User: What is the target?

Model: It is a putative bacterial pre-16S rRNA nuclease, or possibly one domain of it.

User: Here is its sequence: MARYLGIDYGEKRIGIAMSDELGIIAKALKFIPQSESAITEIIALADVNRVSAIVVGVPKNMNGTLGPAAEAAIAFADQLKKAAASDVYLWDERLTTCQANRTLLEANVSRKKRKQAVDSMAAQLLLQNYLDRRNM

And here is the starting design, an 81-residue minibinder: SEEEEFRKNLLEMMEALENFEGEELEEKIRRIAKKMKKEKALMILEHVKDVLSEDDEEDYDEKDEELAEFLKELIEEIENQ

Structure prediction before any mutation:
């Protein structure tokens, strides 16, 4: 079984995607709020689904340096690694299309649910990119 | 490649959801969905609809409900083609 879990870490919300059992197609699954229980919830999800590995996206700056978001994602991945039975991999999000300009998307509308949907879709995108590279 | 096209369309959908409103957003969603294979389009549209439709007392927004209704209709259109 080659099922993967994809994680898009954020300060307020964590996007989650999961692959099929062959590790080919990523599908957005859900989001969860950032909380003290987030690690436990992700580990439970990985265990129930017999996930082979958890892939955590790292939003590095375009020059390859680590900003606060990337450092937070790495710290979160380290916590997962200590708790998980499965492997935990970091994935450089610069290897997807360069859409770090989500900061340019200063929505003038308070759209919490749309942002939540986008968070899980971001997890889907990073996981799909990882799977496509892995299956090359 | 098909994989590159899927990732590109998924990203385009995310950008549309974050940057546009109302009828303009609806038109962009239709265009993006038409560029995708039926099953992939439905997978993405169903997920967005489900998130927007979740009952959450603190986050209710009429525009989210309107968009969810549009997505429901679009999903039905695609399913019937």

Where is the site?

Model: It lies mainly on the target's helices between T97 and D132, plus a strand around K27. All structures and binding changes here are computed, with no measurement to confirm them.

User: Does M43->T help or hurt?

Model: It hurts badly, by prediction. Both side chains touch target K27 from the binder's third helix, but the binder's first helix loses contacts with target Q128 and N129. Shorter, branched threonine may shift how the binder sits.

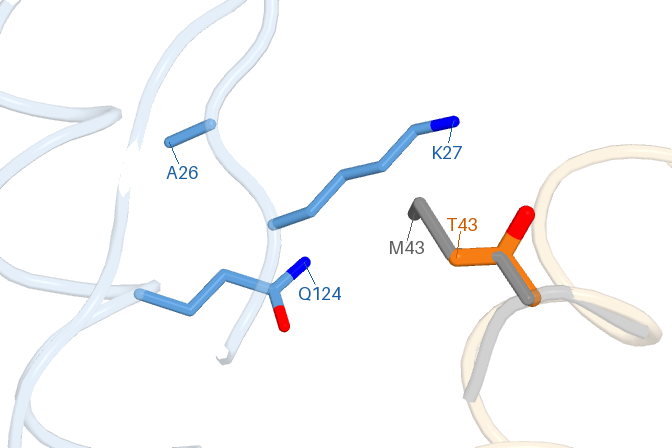
M43->T near target A26, K27 and Q124, with the old side chain gray, the new one orange and target residues blue. Throughout, dashed lines are the polar contacts of just the one model drawn; the text counts only contacts that most of the models share.

User: Will the target be bound less tightly after N19->D?

Model: Yes, less tightly in the model. Binder N19, in the first helix, rests against target L105, while aspartate finds no lasting partner. A charge probably suits that hydrophobic neighbour poorly.

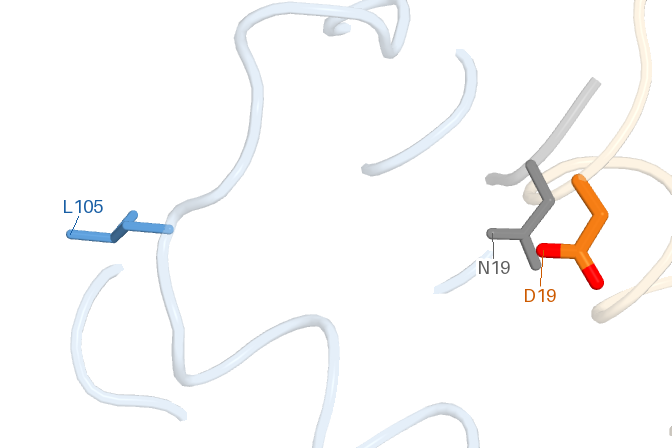
N19->D beside target L105.

User: Would you expect D61->Y to destabilise the complex?

Model: Yes, it is likely much destabilised. Binder D61, in a loop, only grazes target S110 and R111, and tyrosine leaves no reliable binding pose. So light a contact doesn't explain so large a loss.

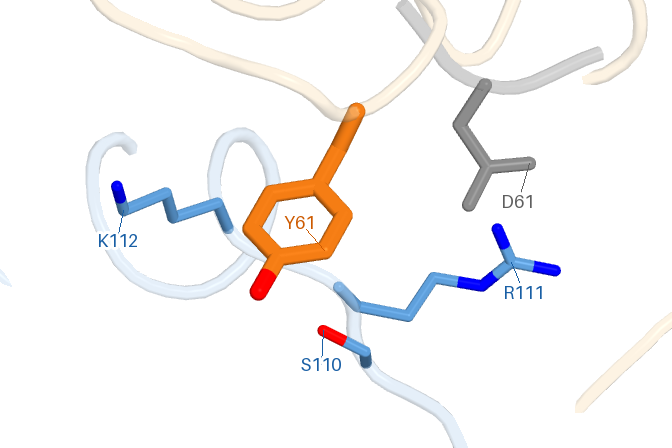
D61->Y overlaid on the earlier pose, near target S110, R111 and K112.

User: Does binding survive H47->I intact?

Model: No, predicted binding weakens sharply. From the third helix, binder H47 lies against target A28 and hydrogen-bonds to S120. Isoleucine's side chain cannot make that bond, which may be why the variant's placement becomes uncertain.

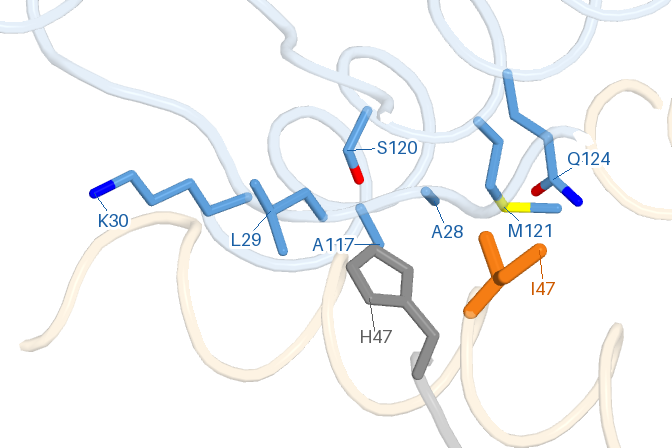
H47->I overlaid on the earlier pose, near target A28, S120 and M121.

User: Is the E18->D variant predicted to be the better binder?

Model: No, far worse. Binder E18, in the first helix, touches target V118. Aspartate trades this for a salt bridge to target K115 and a backbone hydrogen bond to R111, while the helix loses contact with target Q128 and N129. The shorter side chain may pull it out of position.

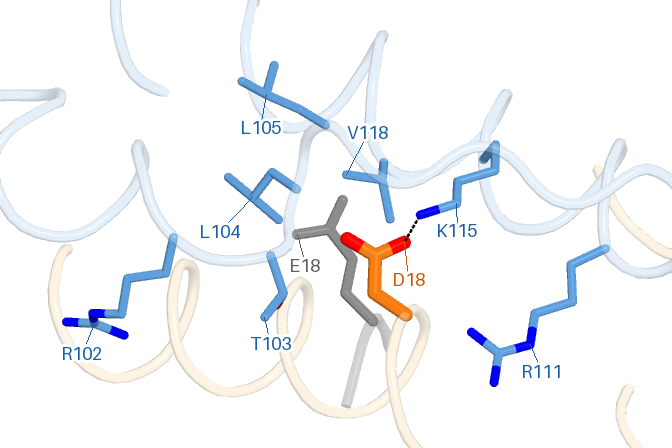
E18->D near target R111, K115 and V118.

User: What's the verdict on L10->R?

Model: Strongly unfavourable, with much weaker predicted binding. Binder L10, midway along the first helix, nestles against target M121, Q124 and L125. Arginine yields no dependable pose, plausibly because it forces a charge into a largely hydrophobic patch.

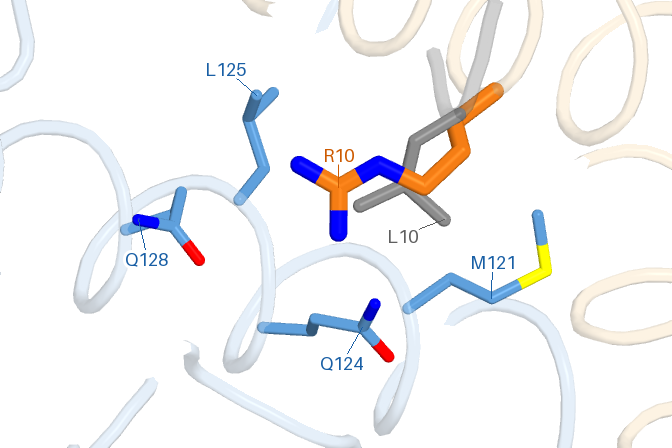
L10->R facing target M121, Q124 and L125.

User: Does E18->M help or hurt?

Model: It helps, in the prediction. Methionine keeps the contact with target V118 and adds N101 and K115. Long, flexible and uncharged, it probably covers this surface better than either acidic residue. This design becomes the reference.

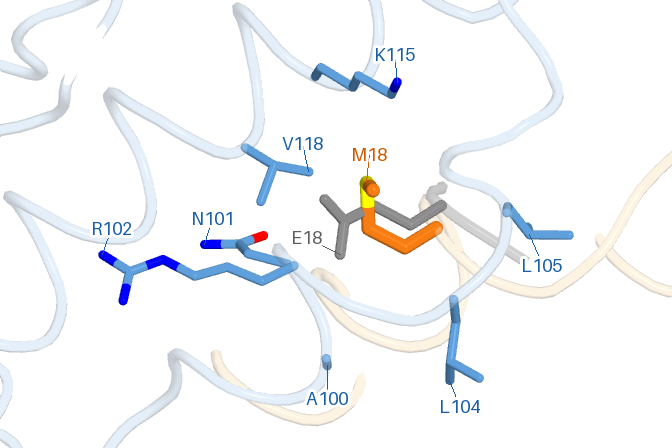
E18->M among target N101, K115 and V118.

User: Will the target be bound less tightly after L17->I?

Model: Yes, far less tightly, as computed. This first-helix position keeps its backbone hydrogen bond to target R114 and its contact with M121, but swaps packing on V118 for R114. Binder E21 and L67 also lose packing on the target. Branching next to the backbone may fit poorly here.

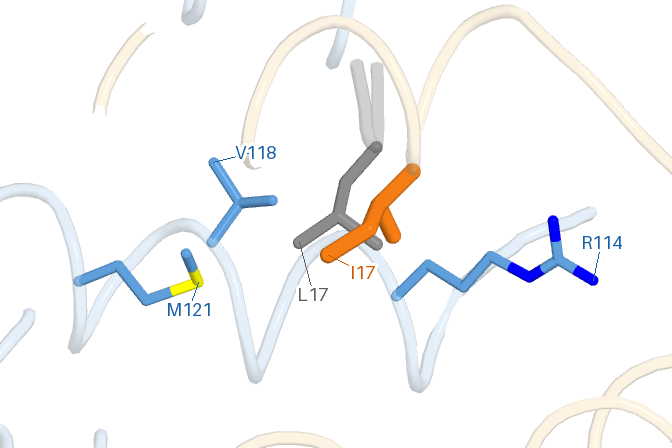
L17->I beside target R114, V118 and M121.

User: Would you expect E21->F to destabilise the complex?

Model: Yes, probably severely. Binder E21, in the loop after the first helix, forms salt bridges with target R111 and R114. Phenylalanine gives no trustworthy pose, suggesting that these arginines need an acidic partner.

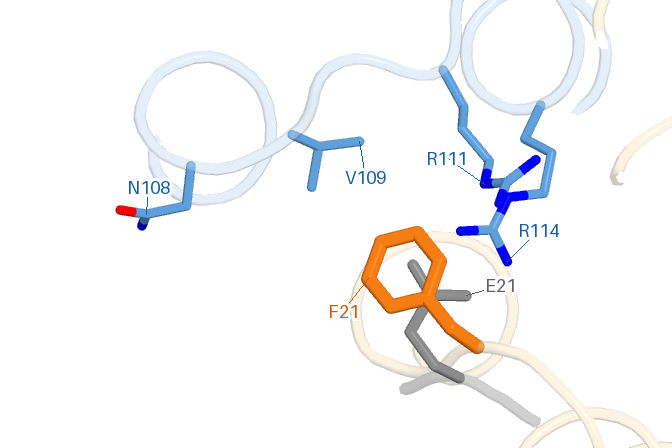
E21->F near target R111 and R114.

User: Does binding survive E54->A intact?

Model: Yes, essentially intact in the model. This binder loop residue hydrogen-bonds to target K113 through the backbone, which alanine does too. Without a gain, the reference keeps E54.

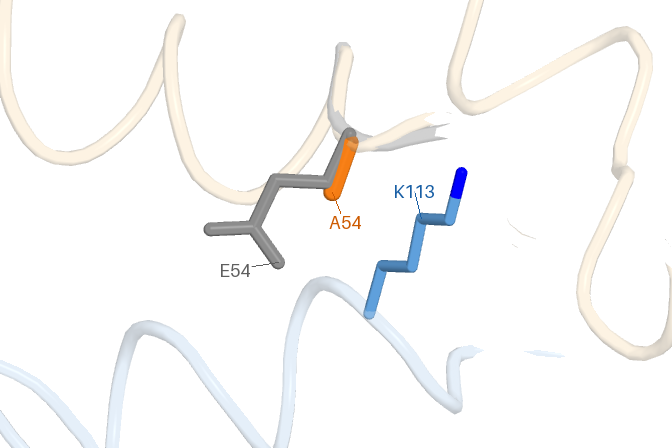
E54->A beside target K113.

User: Is the F20->Y variant predicted to be the better binder?

Model: No, comparable, so the reference keeps F20. Either residue in this binder loop makes a backbone hydrogen bond to target R114, and the added hydroxyl finds no target partner.

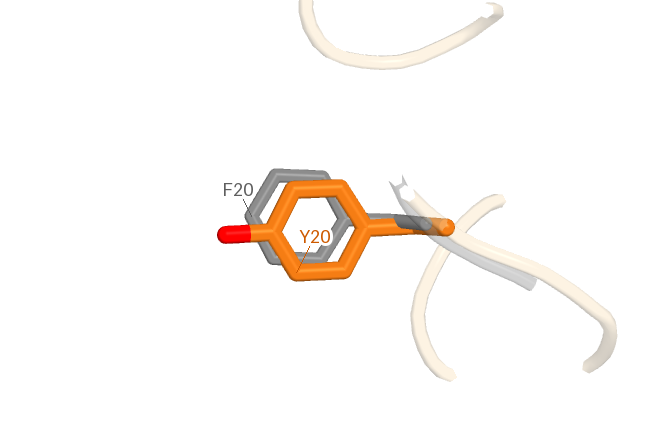
F20->Y, with no target residue close enough to be drawn.

User: What's the verdict on L52->D?

Model: Very unfavourable, with a large predicted loss. Binder L52, in the third helix, leans on target K113 and R114. Aspartate retains only the backbone hydrogen bond to K113, and binder V48 loses target M121. Despite their charge, these target side chains seem to want a nonpolar partner along their stems here.

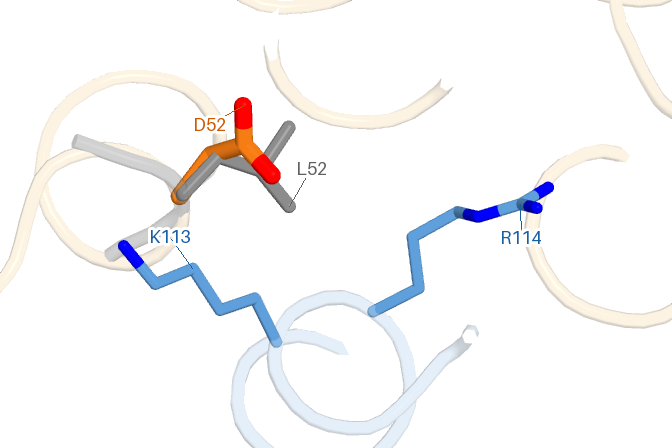
L52->D beside target K113 and R114.

User: Does R7->N help or hurt?

Model: It is predicted to hurt greatly. Binder R7, in the first helix, stretches across target L125, Q128 and N129 to a salt bridge with D132. Asparagine reaches only L125, and binder E3 ends up near the like charge of target D132. Both length and positive charge appear to matter.

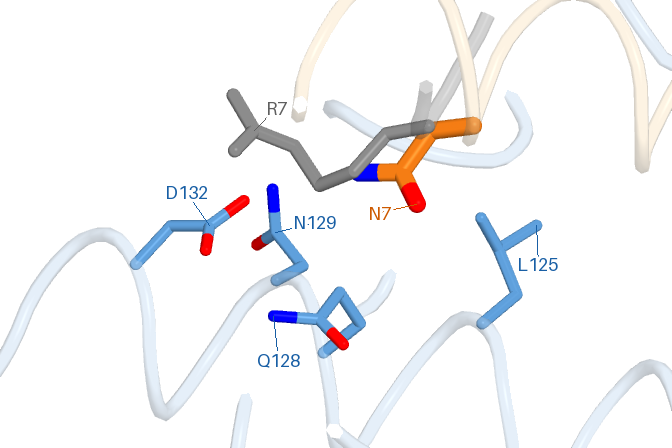
R7->N facing target L125, Q128, N129 and D132.

User: Will the target be bound less tightly after L17->F?

Model: No, about equally tightly by prediction, and L17 stays. Like isoleucine, phenylalanine keeps target M121 and the backbone bond while swapping V118 for R114, so that swap alone cannot explain isoleucine's result. Some neighbouring contacts rearrange, but bulk seems better tolerated than branching near the backbone.

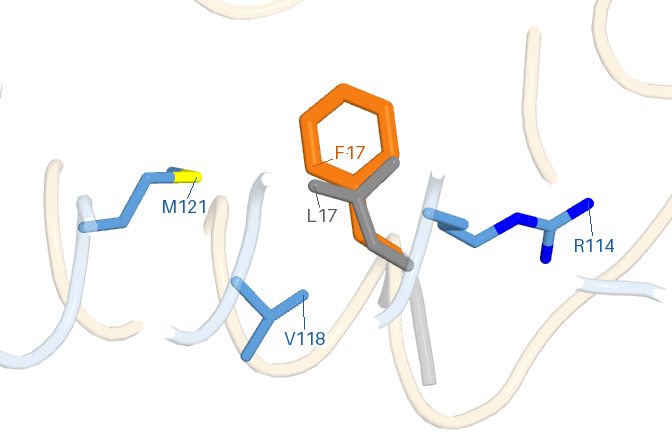
L17->F beside target R114, V118 and M121.

User: Would you expect L10->T to destabilise the complex?

Model: Yes, a large destabilisation is likely. Threonine holds target L125 but loses M121 and Q124, and binder R7 loses its salt bridge to target D132. It is probably too small and polar to fill leucine's place.

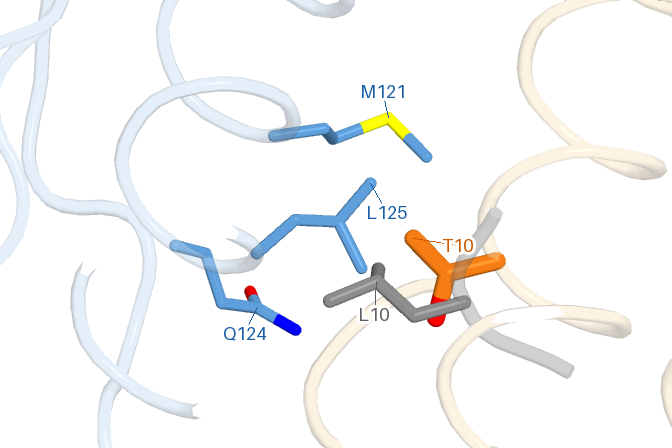
L10->T facing target M121, Q124 and L125.

User: Does binding survive E3->S intact?

Model: Yes, and it is predicted to improve. Early in the first helix, binder E3 lies against target D132, acid beside acid. Serine hydrogen-bonds to D132 instead and presumably relieves the repulsion. This design becomes the reference, keeping M18.

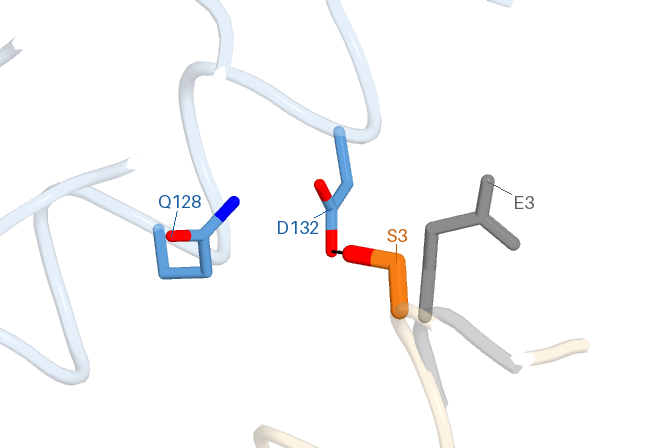
E3->S near target Q128 and D132.

User: Is the L10->V variant predicted to be the better binder?

Model: No, far worse. Valine touches target M121 and L125 but misses Q124, and binder F6 and R7 lose target Q128. Hydrophobicity alone seems insufficient without leucine's reach and shape.

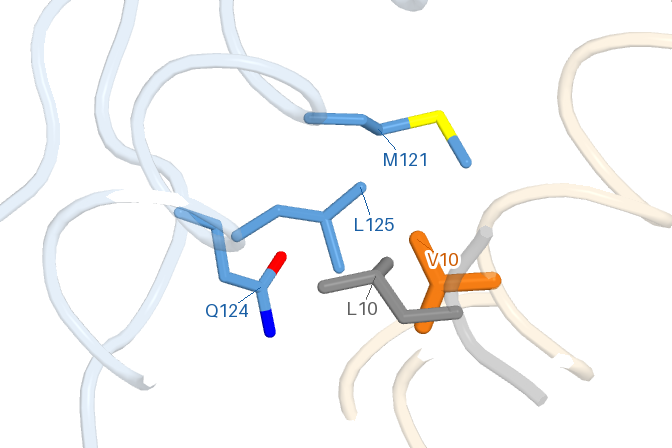
L10->V facing target M121, Q124 and L125.

User: Which design is best overall?

Model: The one carrying E18->M + E3->S, predicted to bind far better than the start, with a confidently modelled interface.

Its sequence is: SESEEFRKNLLEMMEALMNFEGEELEEKIRRIAKKMKKEKALMILEHVKDVLSEDDEEDYDEKDEELAEFLKELIEEIENQ

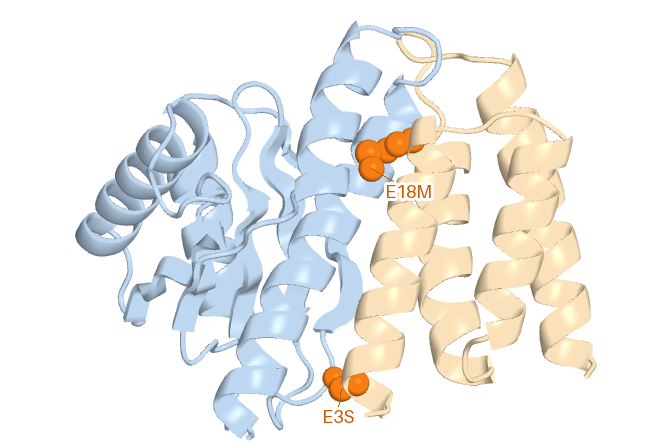
The final complex, with the target pale blue, the binder pale orange and the side chains at positions 3 and 18 as orange spheres.

User: What does this target want from a binder?

Model: The predictions favour a helix laying nonpolar side chains along target V118, M121 and L125. That means leucine at binder position 10, leucine or phenylalanine at 17, and methionine at 18. Binder M13 and M14 also line this patch, though no edit probes them.

Around that core, they favour matched polar partners: binder R7 and a small, neutral S3 for target D132, binder E21 for target R111 and R114, and binder H47 for target S120. Binder L52, M43, N19 and D61 are best kept, while positions 20 and 54, which bond through the backbone, tolerate tyrosine and alanine respectively.

The models argue against charged or shorter side chains at binder position 10, isoleucine at 17, an acid facing target D132, and aspartate at binder positions 18, 19 or 52, even where positive target residues lie close by.